The target is a PaaI family thioesterase from Evtepia sp.

Target sequence: MNDNEMMRRVAAGIQNQSFGKLLGLQVEEAEEGRVVISCQKRDDLLQQTGLLHGGVTGALCEAAAGYAGLTVLPEGSSVIGVEYKINFLRAITTDKAYAVAKVIKRGKQLLVMDVEAFNEGSDKVAAKMIFTGTPTQG

Starting nanobody, numbered sequentially along the chain: QVQLQESGGGLVQPGGSLRLSCIASGRTSSIKYMGWFRQVPGKERTFVSGIYLYDGRTYYVNSVKGRFTISRDRAKNTVYLQMNSLKPEDTAVYYCAAREGFPKYDYWGQGTQVTVSS

Predicted structure:
Amino acid sequence: MNDNEMMRRVAAGIQNQSFGKLLGLQVEEAEEGRVVISCQKRDDLLQQTGLLHGGVTGALCEAAAGYAGLTVLPEGSSVIGVEYKINFLRAITTDKAYAVAKVIKRGKQLLVMDVEAFNEGSDKVAAKMIFTGTPTQG
Amino acid sequence: QVQLQESGGGLVQPGGSLRLSCIASGRTSSIKYMGWFRQVPGKERTFVSGIYLYDGRTYYVNSVKGRFTISRDRAKNTVYLQMNSLKPEDTAVYYCAAREGFPKYDYWGQGTQVTVSS
Repeated sequence: MNDNEMMRRVAAGIQNQSFGKLLGLQVEEAEEGRVVISCQKRDDLLQQTGLLHGGVTGALCEAAAGYAGLTVLPEGSSVIGVEYKINFLRAITTDKAYAVAKVIKRGKQLLVMDVEAFNEGSDKVAAKMIFTGTPTQG
Repeated sequence: QVQLQESGGGLVQPGGSLRLSCIASGRTSSIKYMGWFRQVPGKERTFVSGIYLYDGRTYYVNSVKGRFTISRDRAKNTVYLQMNSLKPEDTAVYYCAAREGFPKYDYWGQGTQVTVSS
């Protein structure tokens, strides 16, 4: 499957999920084992000082991890989250936030994804997540 | 390897226009995204605008929305930045950048000076 087909698959998955639509998630890049998902800031996604709420950053990273997992599984599969840990390293201050998720372990029973969040136009890590999930057949 | 060459900078009065060009050469097939950054002396480079080469999706920093337009000519491996309604605060060295995959920009041009002053 080429990158264009993977992009369409991930984008369709986001649009078929109510929470992804609620947050306004968009796929920016997708390939086997790697996705980039973005979230546009809106007033209802901010914390009290006007920065993107950390919970939204967490949801962005978790979604990116799940879709990265789907890119290494057969069509029709799902990824069920087992656990994750996130560290917030820098504030998200730009109008758009990005999460890059990569599959770092492709086990039969467990998938592990490395996820980093970024401000738009920066390569300095704003948040770091390790996500563990389990594949299911749909 | 990929080389990027900018052109089109210069001196212009406030309210004026300039069009920057960036020509990519070398092994350009791996490039997914090209964009423009700008740098004022003593400060870090900051993102201005970018474009995904496959589907043409464009992105802009808020301070330039409505004034700047990024576009591409795939046949010429060239990306353009049309800068209209220029303000003194747009004065900077403008760099073309390209990346094979988010978030790191793998390739940078030499920069072209844009000066907006009376």

All structures and binding outcomes described here were computed, and none was measured in the lab.

## Design 1: Tyr52 in CDR2

Y52F scored far below the starting nanobody in silico. The binder's Tyr52 had rested against the target's Glu28 and Glu29, hydrogen bonding to the latter. With phenylalanine, the complex could not be modelled reliably. The two side chains differ only by a hydroxyl, which suggests that this group mattered.

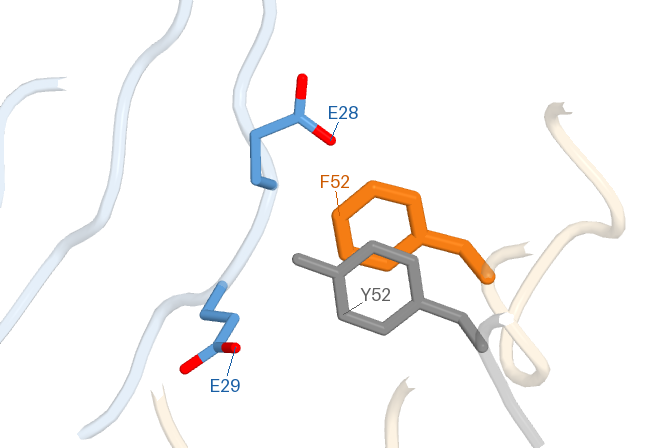
Y52F beside Glu28 and Glu29, with the old side chain in gray, the new one in orange and target residues in blue. Here and below, any dashes link polar atoms that lie close in one sampled model; some don't hold up in repeat predictions, and the text doesn't count them.

## Design 2: Lys104 in CDR3

With K104Q, predicted affinity was lower. Lysine and glutamine both only grazed the target's Asp123, so the contacts did not explain the drop.

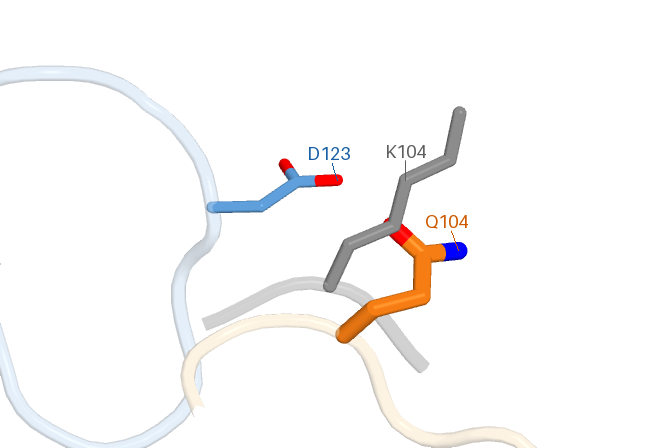
K104Q near the target's Asp123.

## Design 3: Pro103 in CDR3

P103M brought a large predicted loss. Proline had nestled against the target's Phe118 and Asp123, whereas the methionine variant had no dependable placement. Proline restricts the backbone, and it may have held CDR3 in a shape that suited this surface.

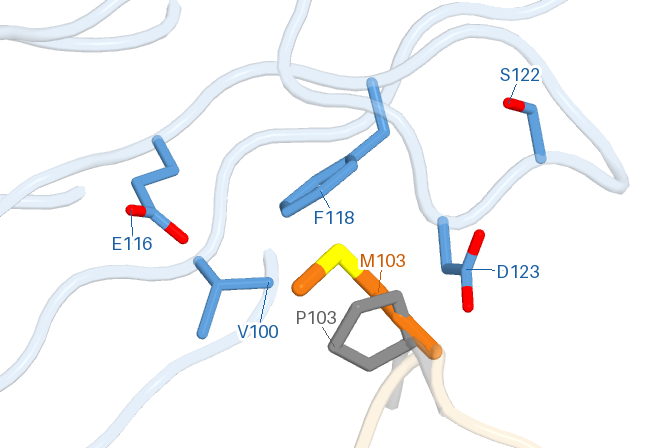
P103M laid onto the earlier pose, with the target's Val100, Glu116, Phe118, Ser122 and Asp123.

## Design 4: Tyr54 in CDR2 and Asp106 in CDR3

Y54S/D106P outperformed the starting design in silico and became the reference. Serine gave up the tyrosine's hydrogen bond and packing with the target's Asn4, while position 106 made no lasting contact before or after. The binder's Lys104 now settled against Asp123. Neither change could be credited alone, but the Asn4 contact appeared dispensable.

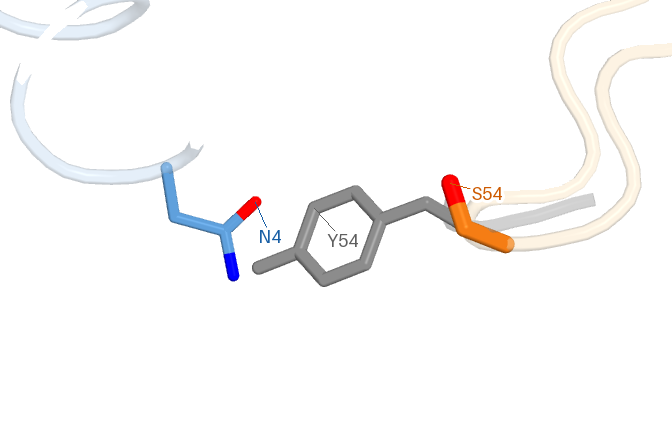
Y54S near the target's Asn4.

## Design 5: Phe102 in CDR3

F102M left predicted affinity about level, and the reference stayed. Phenylalanine had covered a largely hydrophobic patch formed by the target's Val36, Tyr98, Val100 and Phe118. Methionine reached only Val36 and Tyr98, but kept the backbone hydrogen bonds to Glu29 and Arg34, which perhaps helped it suffice. Meanwhile, the binder's Tyr59 lost hold of the target's Glu28, and Tyr52 gained a hydrogen bond to it.

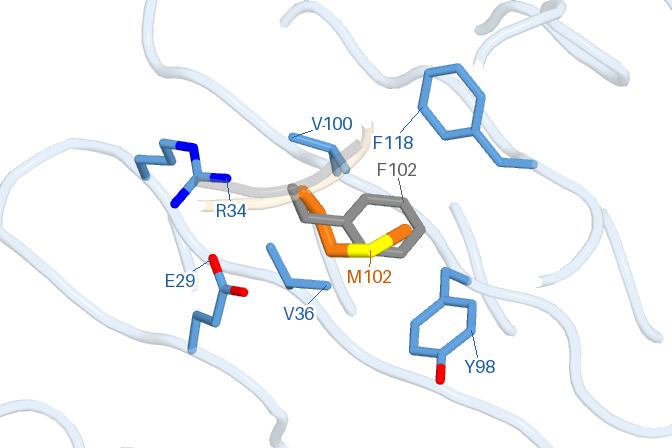
F102M among the target's Glu29, Arg34, Val36, Tyr98, Val100 and Phe118.

## Design 6: Tyr59 in CDR2

Y59L was expected to be a stronger binder and was carried forward. Tyrosine had hydrogen bonded to the target's Glu28 and leaned on both it and Lys96. Leucine merely brushed those residues and Tyr98. The thinner contacts offered no clear reason for the gain.

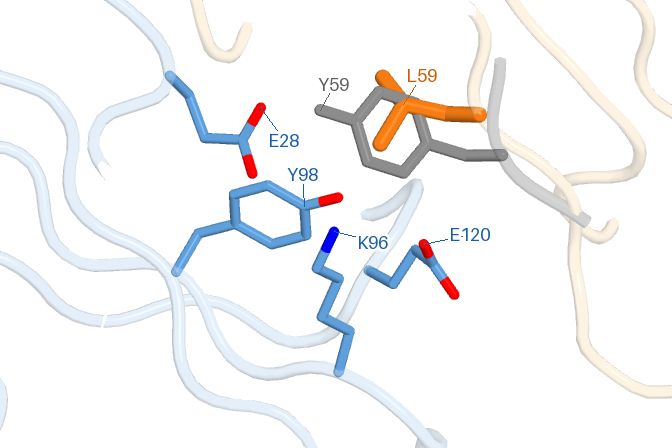
Y59L with the target's Glu28, Lys96, Tyr98 and Glu120.

## Design 7: Arg57 in CDR2 and Arg99 in CDR3

R57K/R99K badly underperformed the reference in silico. Arg57 had formed a salt bridge with the target's Glu28 and a hydrogen bond to its backbone, while Arg99 had paired with Glu29. The double variant yielded no trustworthy complex. Lysine keeps the charge but lacks arginine's flat, hydrogen-bond-rich tip, which could have mattered at either site.

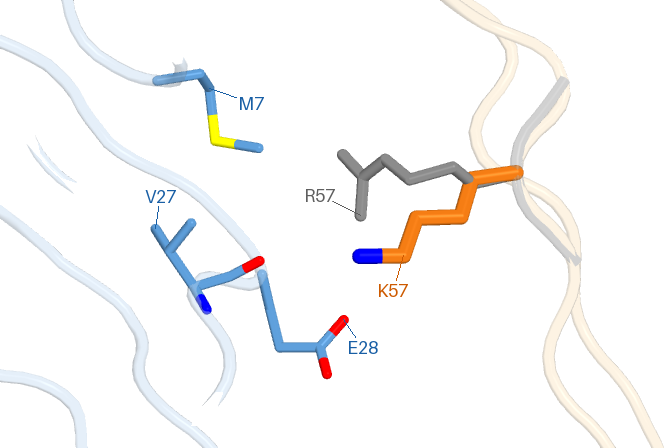
R57K laid onto the earlier pose, with the target's Met7, Val27 and Glu28.

## Design 8: Gly101 in CDR3

G101K gave a predicted gain and became the new reference. Glycine had only skimmed the target's Glu29 and Arg34. Lysine lay along Arg34 and formed a salt bridge with Glu31, so the benefit probably came from reaching another carboxylate on this acidic strand.

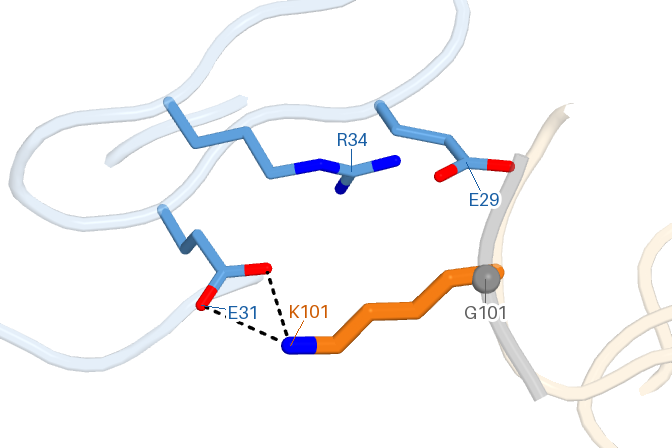
G101K beside the target's Glu29, Glu31 and Arg34.

## Design 9: Tyr52 in CDR2 and Phe102 in CDR3

Predicted affinity was much lower for Y52H/F102W. The reference had Tyr52 bonded to the target's Glu29 and Phe102 on the hydrophobic patch, but this variant could not be placed with confidence. Histidine may have been too short to replace the hydroxyl, or tryptophan too bulky; the pair left that open.

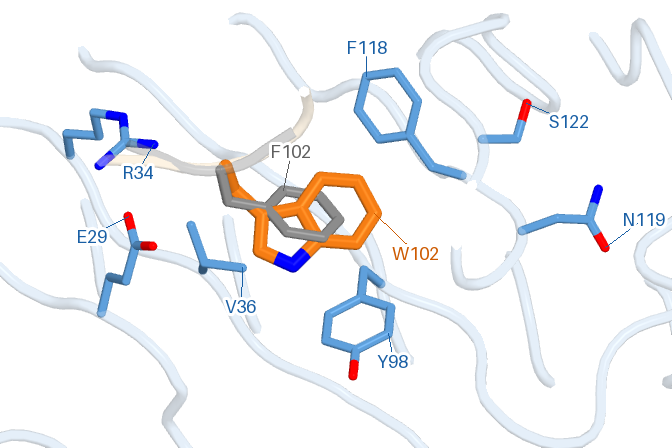
F102W with the target's Glu29, Arg34, Val36, Tyr98, Phe118, Asn119 and Ser122.

## Design 10: Pro103 in CDR3

P103G scored far below the reference in the predictions. Proline's snug contact with the target's Phe118 and Asp123 gave way to glancing ones with Val100, Phe118 and Ser122. The nanobody shifted, rearranging its framework contacts and losing Tyr52's hydrogen bond to Glu29. With both a longer and a smaller residue faring poorly, proline's rigid ring seemed to be what counted.

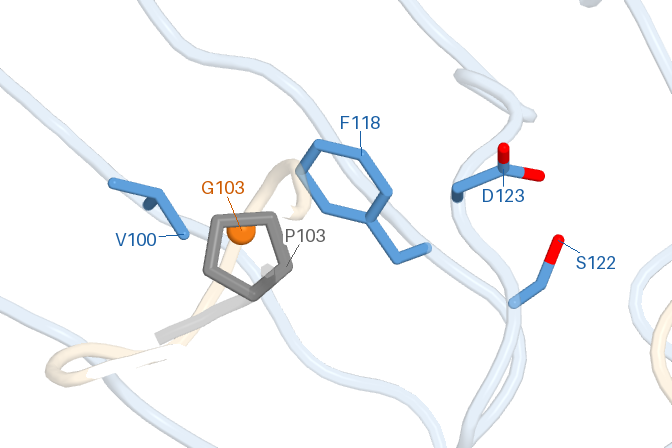
P103G near the target's Val100, Phe118, Ser122 and Asp123.

## Design 11: Tyr52 in CDR2

Y52R was expected to be a much weaker binder. Arginine formed a salt bridge with the target's Glu28 and bonded to its backbone, but gave up tyrosine's bond to Glu29. The binder's Arg57 lost its own hold on that backbone, bonded to Gln26 and ended up near the like-charged Lys96. The two arginines apparently competed for one site.

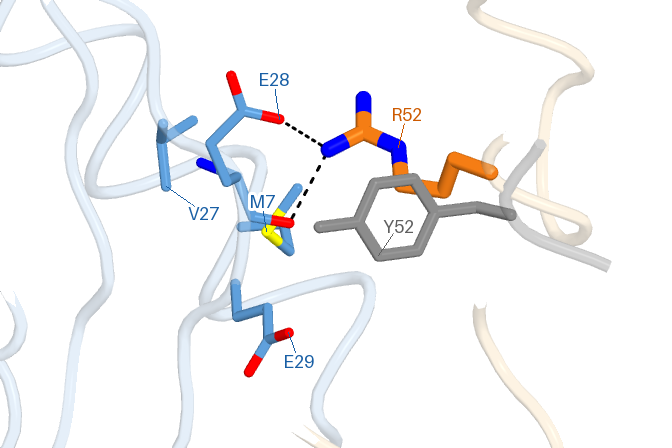
Y52R with the target's Met7, Val27, Glu28 and Glu29.

## Design 12: Phe102 and Lys104 in CDR3

F102W/K104E produced a steep predicted loss. Tryptophan kept phenylalanine's contacts, but glutamate lost the packing and salt bridge that Lys104 had by then made with the target's Asp123. Tyr52's bond to Glu29 also disappeared. Repulsion from Asp123 and crowding by the larger ring were both plausible, and neither was isolated.

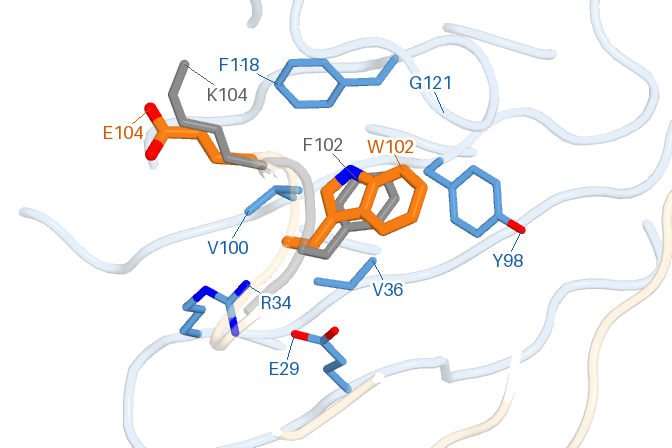
F102W/K104E, with the target's Glu29, Arg34, Val36, Tyr98, Val100, Phe118 and Gly121 drawn.

## Design 13: Arg57 in CDR2

R57L fell far short of the reference in silico. Leucine can supply neither arginine's salt bridge to the target's Glu28 nor its hydrogen bond to that backbone, and no reliable binding geometry emerged. This pointed to Arg57 as a polar anchor.

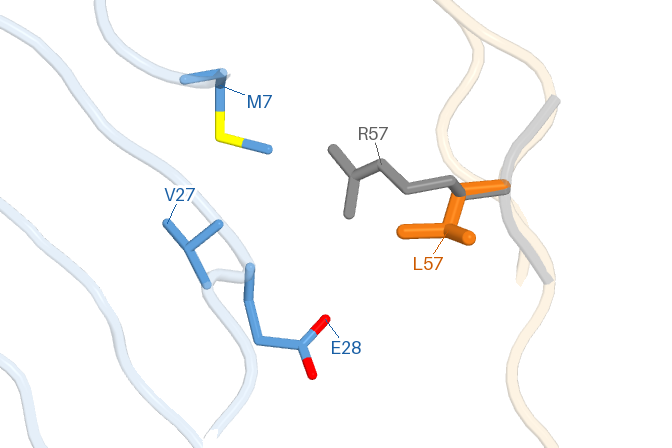
R57L laid onto the earlier pose, with the target's Met7, Val27 and Glu28.

## Design 14: Tyr33 in CDR1

For Y33F, predicted affinity was higher, and it took over as the reference. Neither ring made sustained contact with the target. Removing the hydroxyl may have helped within the nanobody, but the interface gave no explanation.

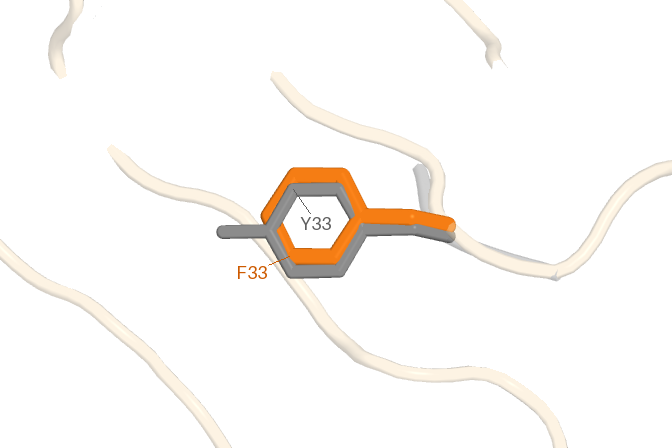
Y33F, with no target residue close enough to be drawn.

## Design 15: Arg99 in CDR3

R99K alone caused a large predicted loss. Lysine kept the salt bridge to the target's Glu29, yet the binder's Tyr52 lost its hydrogen bond to that same residue. Arginine may have positioned the carboxylate for both partners. This change could by itself have accounted for the outcome of Design 7.

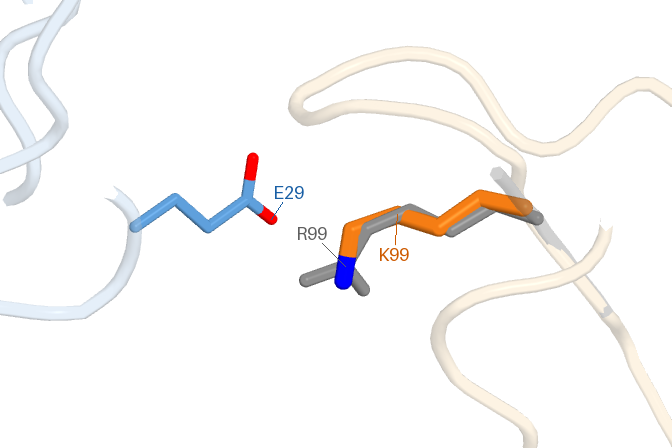
R99K facing the target's Glu29.

## Design 16: Lys101 in CDR3

K101R scored about even with the reference in silico and was not kept. Arginine preserved the salt bridge to the target's Glu31 and the contact with Arg34, though its charge sat close to Arg34's own. The binder's Tyr52 gained contact with Glu28. Either long, positive side chain seemed to serve.

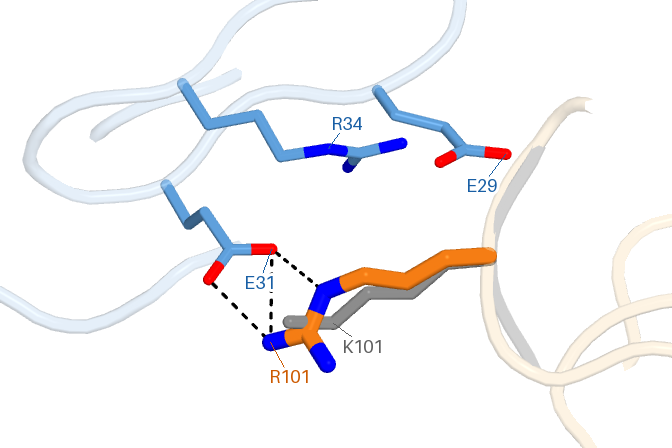
K101R beside the target's Glu29, Glu31 and Arg34.

## Design 17: Lys104 in CDR3

K104F made little difference to predicted affinity, so lysine stayed. Phenylalanine lost the salt bridge to the target's Asp123 and made only light contact there. That bridge therefore seemed optional, and charge alone could not explain the earlier result with glutamine.

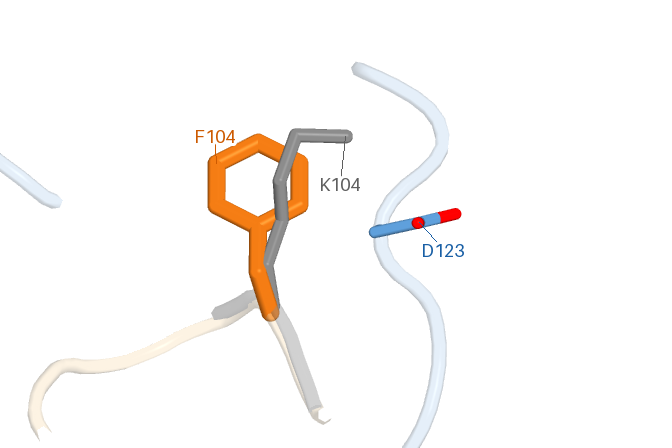
K104F near the target's Asp123.

## The overall best design

Design 14, carrying Y33F/Y54S/Y59L/G101K/D106P, was the best. Its interface was modelled with confidence, and it was expected to be a far stronger binder than the starting nanobody.

Final sequence: QVQLQESGGGLVQPGGSLRLSCIASGRTSSIKFMGWFRQVPGKERTFVSGIYLSDGRTLYVNSVKGRFTISRDRAKNTVYLQMNSLKPEDTAVYYCAAREKFPKYPYWGQGTQVTVSS

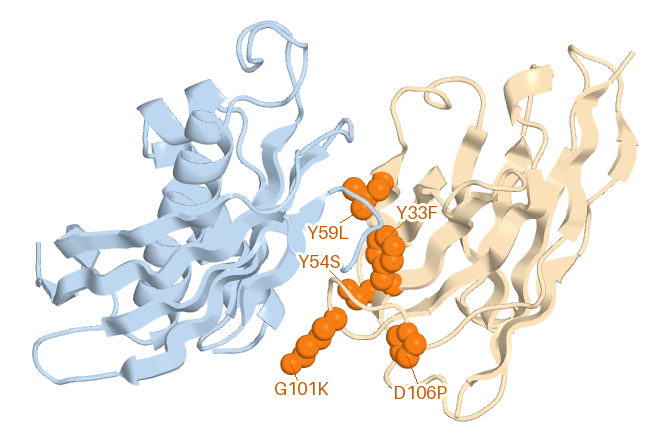
The final complex, with the target in pale blue, the binder in pale orange and the side chains that differ from the start as orange spheres.

## What this target wants

The predictions favored a binder that met the target's acidic strand with specific side chains: Arg57 for Glu28, Tyr52 and Arg99 for Glu29, and lysine or arginine at 101 for Glu31. Tyr52's hydrogen bond to Glu29 was missing in several of the large predicted losses, making it a contact worth protecting.

Over the neighboring hydrophobic patch, they favored phenylalanine or methionine at binder position 102, followed by a rigid Pro103 against the target's Phe118. At the edges, the framework's Phe37 and Phe47 lay on the target's Glu120–Gly121 loop and Asn62 bonded to Asp95, though none was varied. Binder positions 54 and 59 could do without their tyrosine contacts, 33 preferred phenylalanine, and 104 accepted lysine or phenylalanine.

The changes to avoid, by these predictions, were replacing Tyr52, Arg57, Arg99 or Pro103, even conservatively in the case of Y52F and R99K, and placing glutamine at 104. Tryptophan at 102 and glutamate at 104 remained suspect, having appeared only in paired changes that scored poorly.